Q: How can a small helical binder satisfy a site where greasy leucines, isoleucines and aromatic rings lie among charged side chains? The target is a tetratricopeptide repeat family protein from Orientia tsutsugamushi.

Its sequence is: MKNMCKKLAIILSLILLNTPAIVAEQSIQQNPIQDRAILAKEYFNIGSSFLRLKKYHEAIENFDIAIKYDPSYASAYNSKGIALADLESH

The starting minibinder, 69 residues long, is: MSEEELEELREVFDKIRERALVQHVRQLKAYREAGASDRAIRQAMKAYRKRMKEFNEAADEILEELAAE

A: It has to cover nonpolar surface while leaving polar groups with partners or water, and it has two helices to work with. Every structure and outcome here is computed by prediction, with no experimental measurement behind it. Each mutant is built on the best binder so far, the incumbent.

Q: Which way does predicted affinity move with V25S?

A: Sharply upward, and this mutant becomes the incumbent. Position 25, on helix 1, rests against target F50 as either valine or serine, so the contacts do not explain the gain. A smaller, more polar side chain may simply fit better beside the ring.

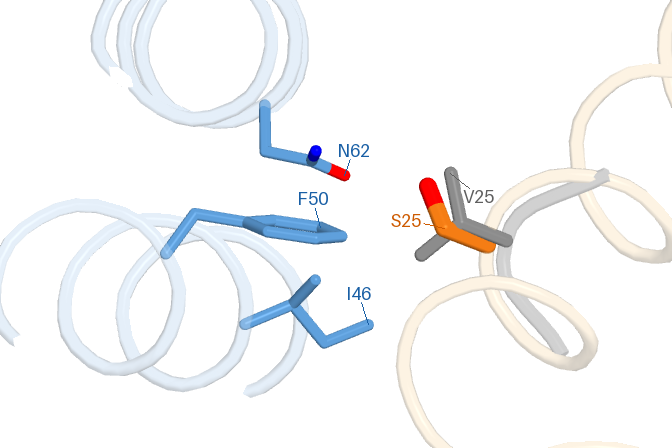
V25S near target I46, F50 and N62, with the old side chain gray, the new one orange and target residues blue. Throughout, dashed lines are the polar contacts of just the one model drawn; a bond that most other predictions lack is treated as absent in the text.

Q: Is V22E/Q27R/R39E expected to increase affinity?

A: No, a decrease is expected. On helix 1, E22 keeps valine's contact with target F50 and adds a salt bridge to target K55, while R27 turns a glancing contact with target T19 into a backbone hydrogen bond. On helix 2, R39 lies against target E25 and Q30, whereas E39 only grazes the latter. The new polar bonds may not repay the cost of shedding water, but no single mutation can be blamed.

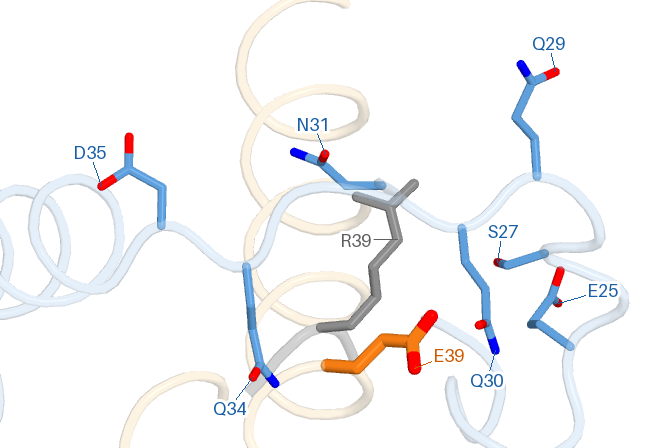
R39E with target E25, S27, Q30 and D35 among the surrounding residues.

Q: Is A20L/R32F/M45K an improvement or a regression in modelled binding?

A: A regression, with a shifted pose. Binder position 20 trades its contact with target L16 for a light touch on target L14. F32 meets target L39 and Y69 but gives up arginine's hydrogen bond to target Y43. M45 covers target L39, E42 and Y43, while K45 retains only the glutamate, suggesting that a charge suits this largely nonpolar patch poorly.

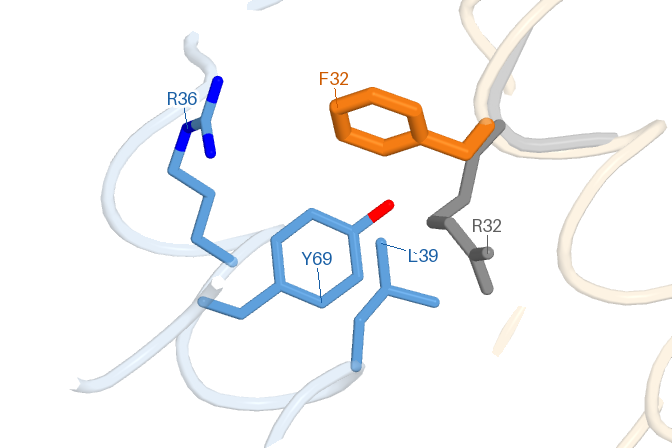
R32F near target R36, L39 and Y69, with the old binder laid onto the new pose.

Q: Does E5L/L21V/A58K lose affinity?

A: Yes, a large loss is predicted. L5 still touches target K2 but cannot form glutamate's salt bridge, and K58 leans more fully on target L12 than alanine does. On helix 1, L21 spans target S49 and F50, whereas the shorter valine reaches only the ring. Binder D38 also loses its salt bridge to target R36. Both reduced reach and lost charge pairing could contribute.

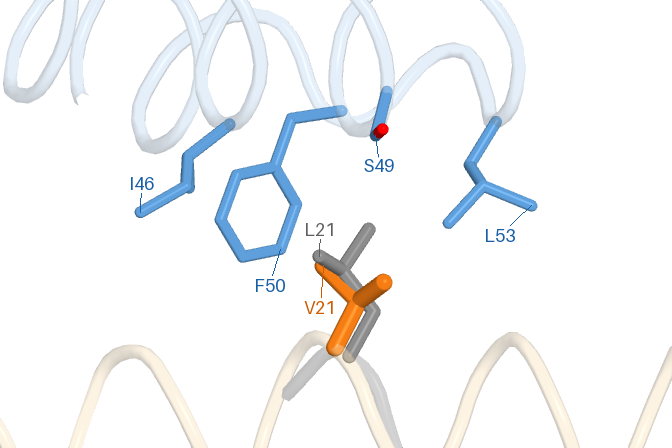
L21V beside target I46, S49, F50 and L53.

Q: Does R32F alone give the target a stronger partner?

A: No, a much weaker one in the prediction. R32, on helix 1, lies against target Y43 and hydrogen bonds to it. Phenylalanine cannot make that bond and settles against target Y69, which binder D38 stops packing against. The likely lesson is that these tyrosines favor a polar partner at position 32 over another ring.

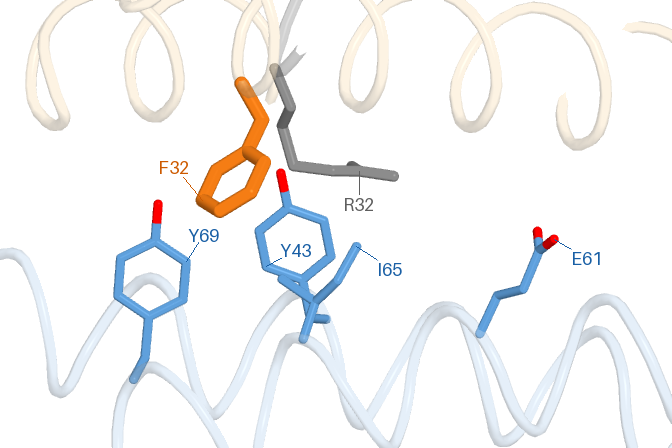
R32F with target Y43, E61, I65 and Y69.

Q: What is the call on R39K: keep, cut or indifferent?

A: Indifferent; computed binding is flat, so R39 stays. Lysine leaves arginine's partners, target E25 and Q30, to lie against target I28 and hydrogen bond to its backbone. One set of contacts seems to substitute for the other.

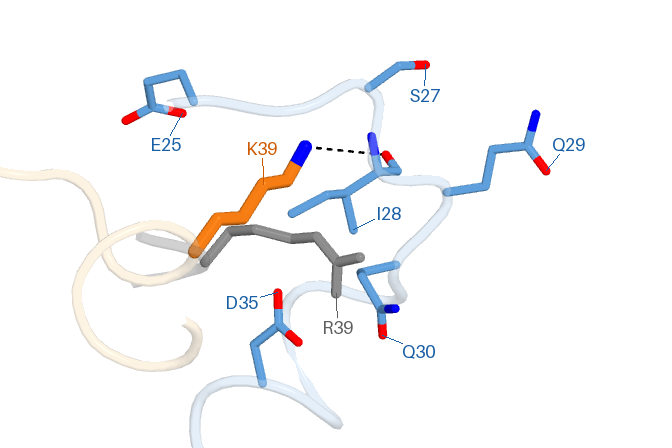
R39K near target E25, I28 and Q30.

Q: Where does affinity go with L28F/I41F/A44L?

A: Steeply downward, by prediction. In the incumbent, L28 sits against target Y43, I41 sits against target L39, and A44 brushes target I22. The mutant cannot be placed reliably on the target, so its contacts are unknown. All three side chains grow, which makes crowding a plausible cause.

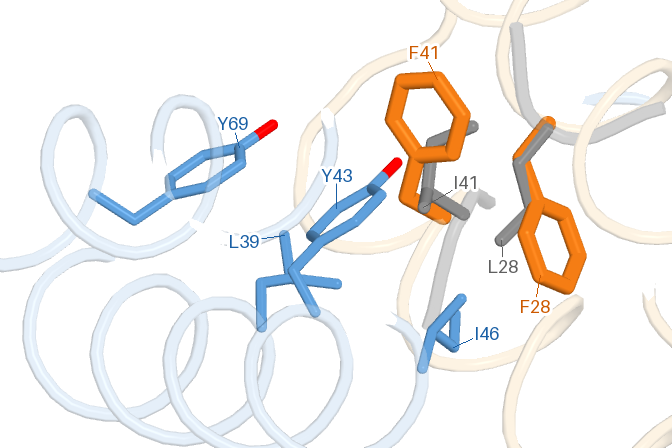
I41F and L28F with target L39, Y43, I46 and Y69.

Q: Should A20V/R39K/R51N raise affinity?

A: No, it is expected to fall. V20 loses alanine's contact with target L16 and finds no lasting replacement. K39 again meets target I28, and N51 rests on target L14 in place of arginine's faint contacts nearby. Because R39K is neutral alone, suspicion falls on the other two mutations or on the combination.

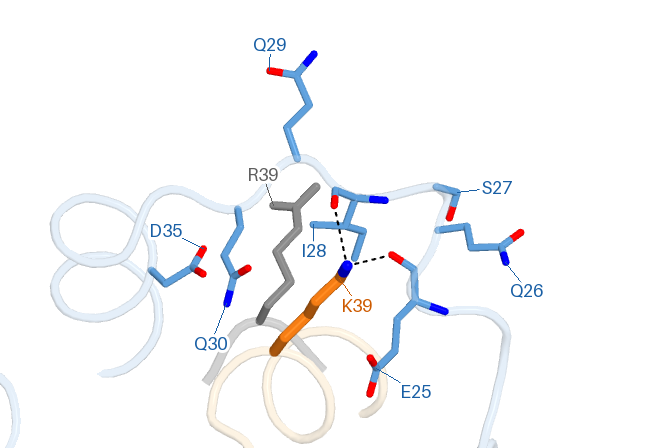
R39K alongside target E25, S27, I28 and Q30.

Q: Does H24F/R39E/M45F improve on the incumbent or fall behind it?

A: It improves predicted binding, and all three mutations join V25S in the new incumbent. F24 presses on target I46, which histidine only skims. F45 keeps methionine's contacts with target L39, E42 and Y43 and also reaches that isoleucine. E39 moves to target S27 and sits near the like charge of target D35. Fuller nonpolar burial plausibly outweighs that repulsion, although no mutation's share is isolated.

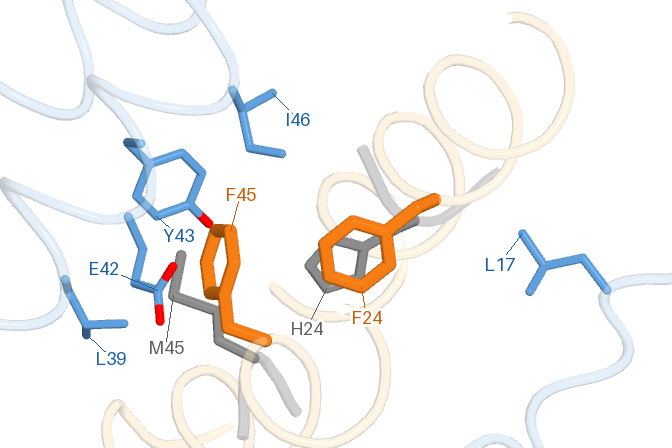
M45F and H24F with target L17, L39, E42, Y43 and I46.

Q: Does F45R cost affinity?

A: Yes, the predicted loss is large, and no dependable bound arrangement emerges. The mutation removes the ring covering target L39, E42, Y43 and I46. Arginine could in principle pair with the glutamate, but burying a charge among the other three probably costs too much. That fits the earlier mutant containing M45K.

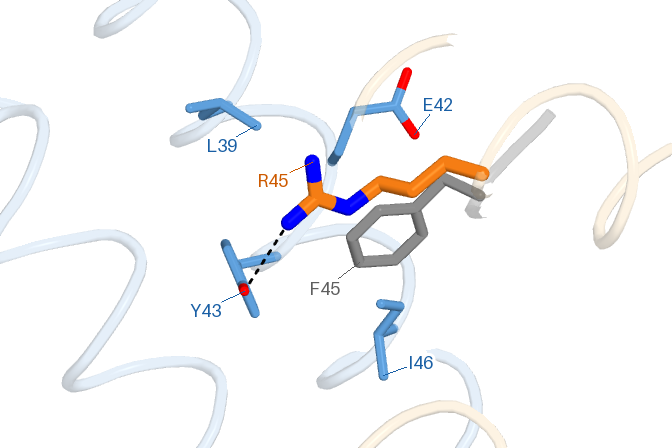
F45R facing target L39, E42, Y43 and I46.

Q: Does R32Q make a stronger partner than the incumbent?

A: No, an equivalent one as modelled, so R32 remains. Glutamine gives up arginine's contact with target I65 but keeps the hydrogen bond to target Y43 and adds one to target Y69. Set beside R32F, this suggests that hydrogen bonding matters here more than positive charge.

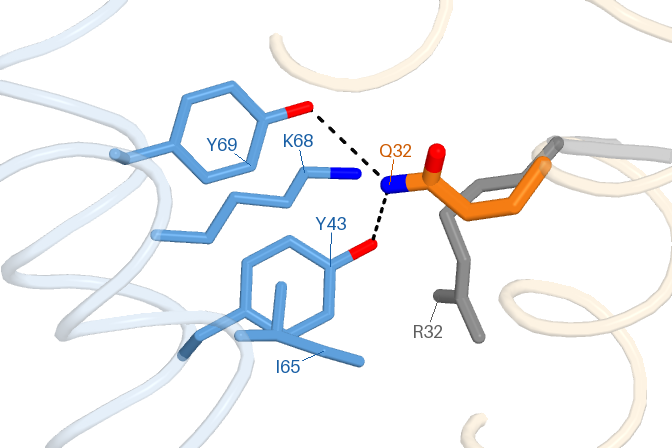
R32Q near target Y43, I65, K68 and Y69.

Q: Keep, cut or indifferent for F24M/Q27Y/S37V?

A: Cut; predicted binding worsens. M24 loses the ring's hold on target I46. Y27 lies against target P20 and I22 but forfeits glutamine's hydrogen bond to the backbone of target T19. In the binder's loop, V37 just brushes target Q29, where serine has no regular partner. Binder L28 also leaves target Y43, so looser packing along helix 1 is a reasonable explanation.

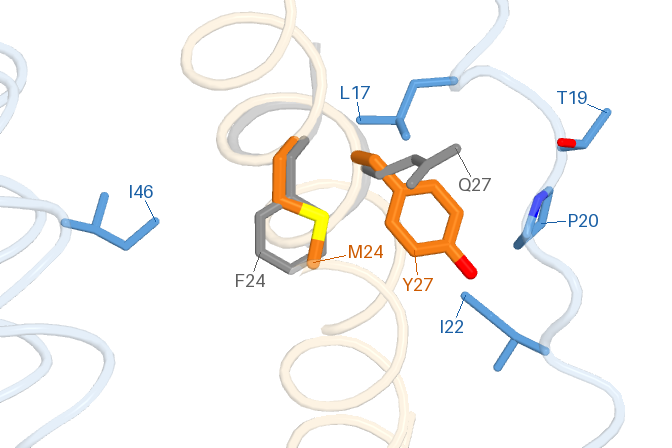
Q27Y and F24M with target L17, T19, P20, I22 and I46.

Q: In which direction does L21S/V22M/I41V move affinity?

A: Far downward, in the prediction. L21 covers target I46, S49 and F50, and serine scarcely reaches that surface. M22 makes fuller contact with target F50 than valine does, and V41 preserves isoleucine's contacts with target L39 and Y43. Losing the leucine is therefore the likeliest cause, echoing the mutant containing L21V, though neither isolates it.

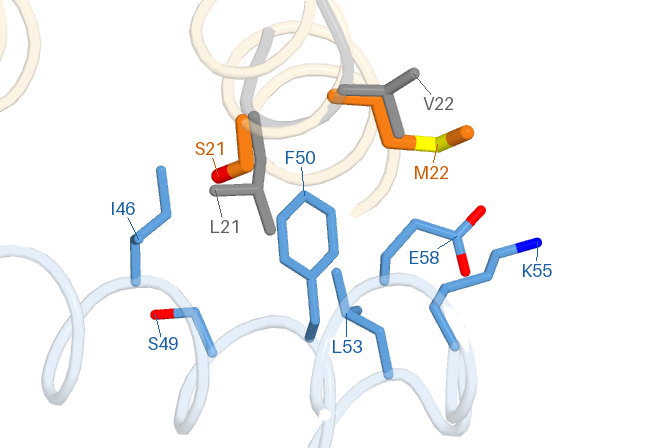
L21S and V22M near target I46, S49, F50 and K55.

Q: Is an increase in affinity expected from R19W?

A: No change is expected, and the incumbent stands. R19, on helix 1, lies against target I15 and hydrogen bonds to its backbone. Tryptophan keeps only the packing, so either the bond is worth little or the broad ring compensates.

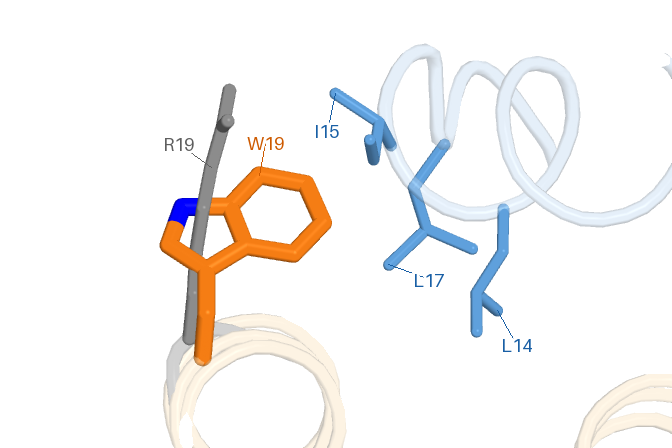
R19W beside target L14, I15 and L17.

Q: Is R49N a step forward or back for binding?

A: Neither; it is predicted to perform on par and is not adopted. On helix 2, arginine's salt bridge with target E42 becomes a hydrogen bond from asparagine. A neutral polar partner appears sufficient for that carboxylate.

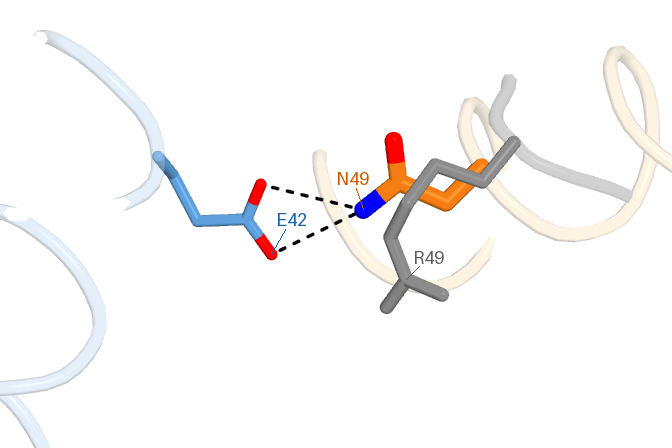
R49N with target E42.

Q: Does the A40V mutant lose affinity?

A: No, computed affinity is preserved, and the incumbent keeps A40. That helix 2 alanine touches target A24, while valine has no stable partner. The pose shifts, and binder I16 and A20 leave target L14. The contacts do not explain why these losses are tolerated.

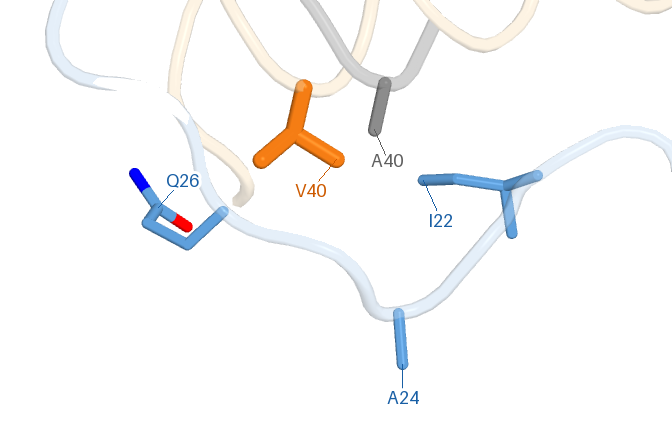
A40V near target I22, A24 and Q26.

Q: Would E18L/L21Q/R42G give the target a stronger partner?

A: No, a far weaker one is predicted, with no trustworthy placement from which to read new contacts. The mutations remove the salt bridges from E18 to target K55 and from R42 to target D35, and put a polar amide where L21 covers target I46 and F50. Any of these could matter.

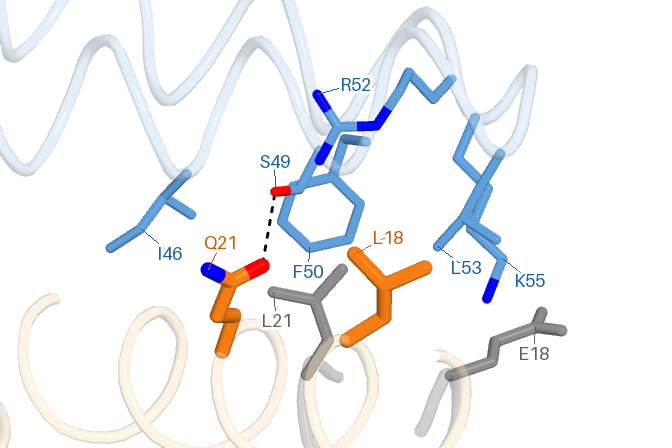
L21Q and E18L with target I46, S49, F50, L53 and K55.

Q: Which design comes out best overall?

A: The one carrying H24F/V25S/R39E/M45F. Its predicted binding is far better than the starting design's, and its interface is modelled with confidence.

Its sequence is: MSEEELEELREVFDKIRERALVQFSRQLKAYREAGASDEAIRQAFKAYRKRMKEFNEAADEILEELAAE

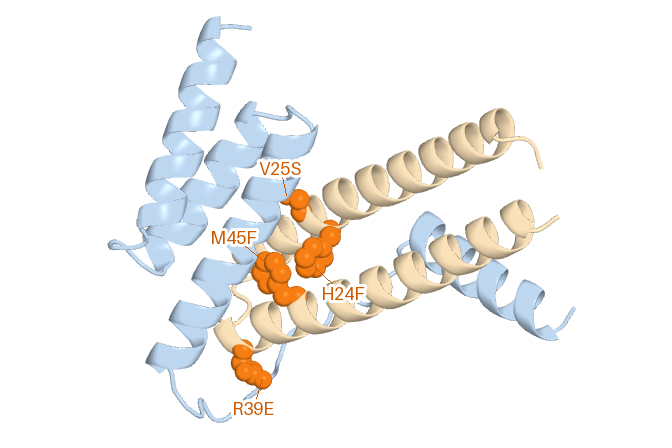
The whole final complex, with the target pale blue, the binder pale orange and the side chains that differ from the start as orange spheres.

Q: What does this target want from a binder?

A: The predictions favor nonpolar cover over target L39, Y43, I46 and F50. The binder supplies it with leucine at 21 and phenylalanines at 24 and 45, supported by L28 and I41, though much of that evidence comes from combined mutations. Beside this core, position 25 does much better with a small serine than with valine, and position 32 favors a side chain that hydrogen bonds to target Y43, either arginine or glutamine.

Around the edge, binder E18 and R42 pair with target K55 and D35, although their individual worth is untested. Positions 19, 39, 40 and 49 each tolerate the single substitution tried. The predictions argue against a positive charge at 45 or phenylalanine at 32 and, less directly, against a shorter or polar residue at 21 or enlarging 28, 41 and 44 together.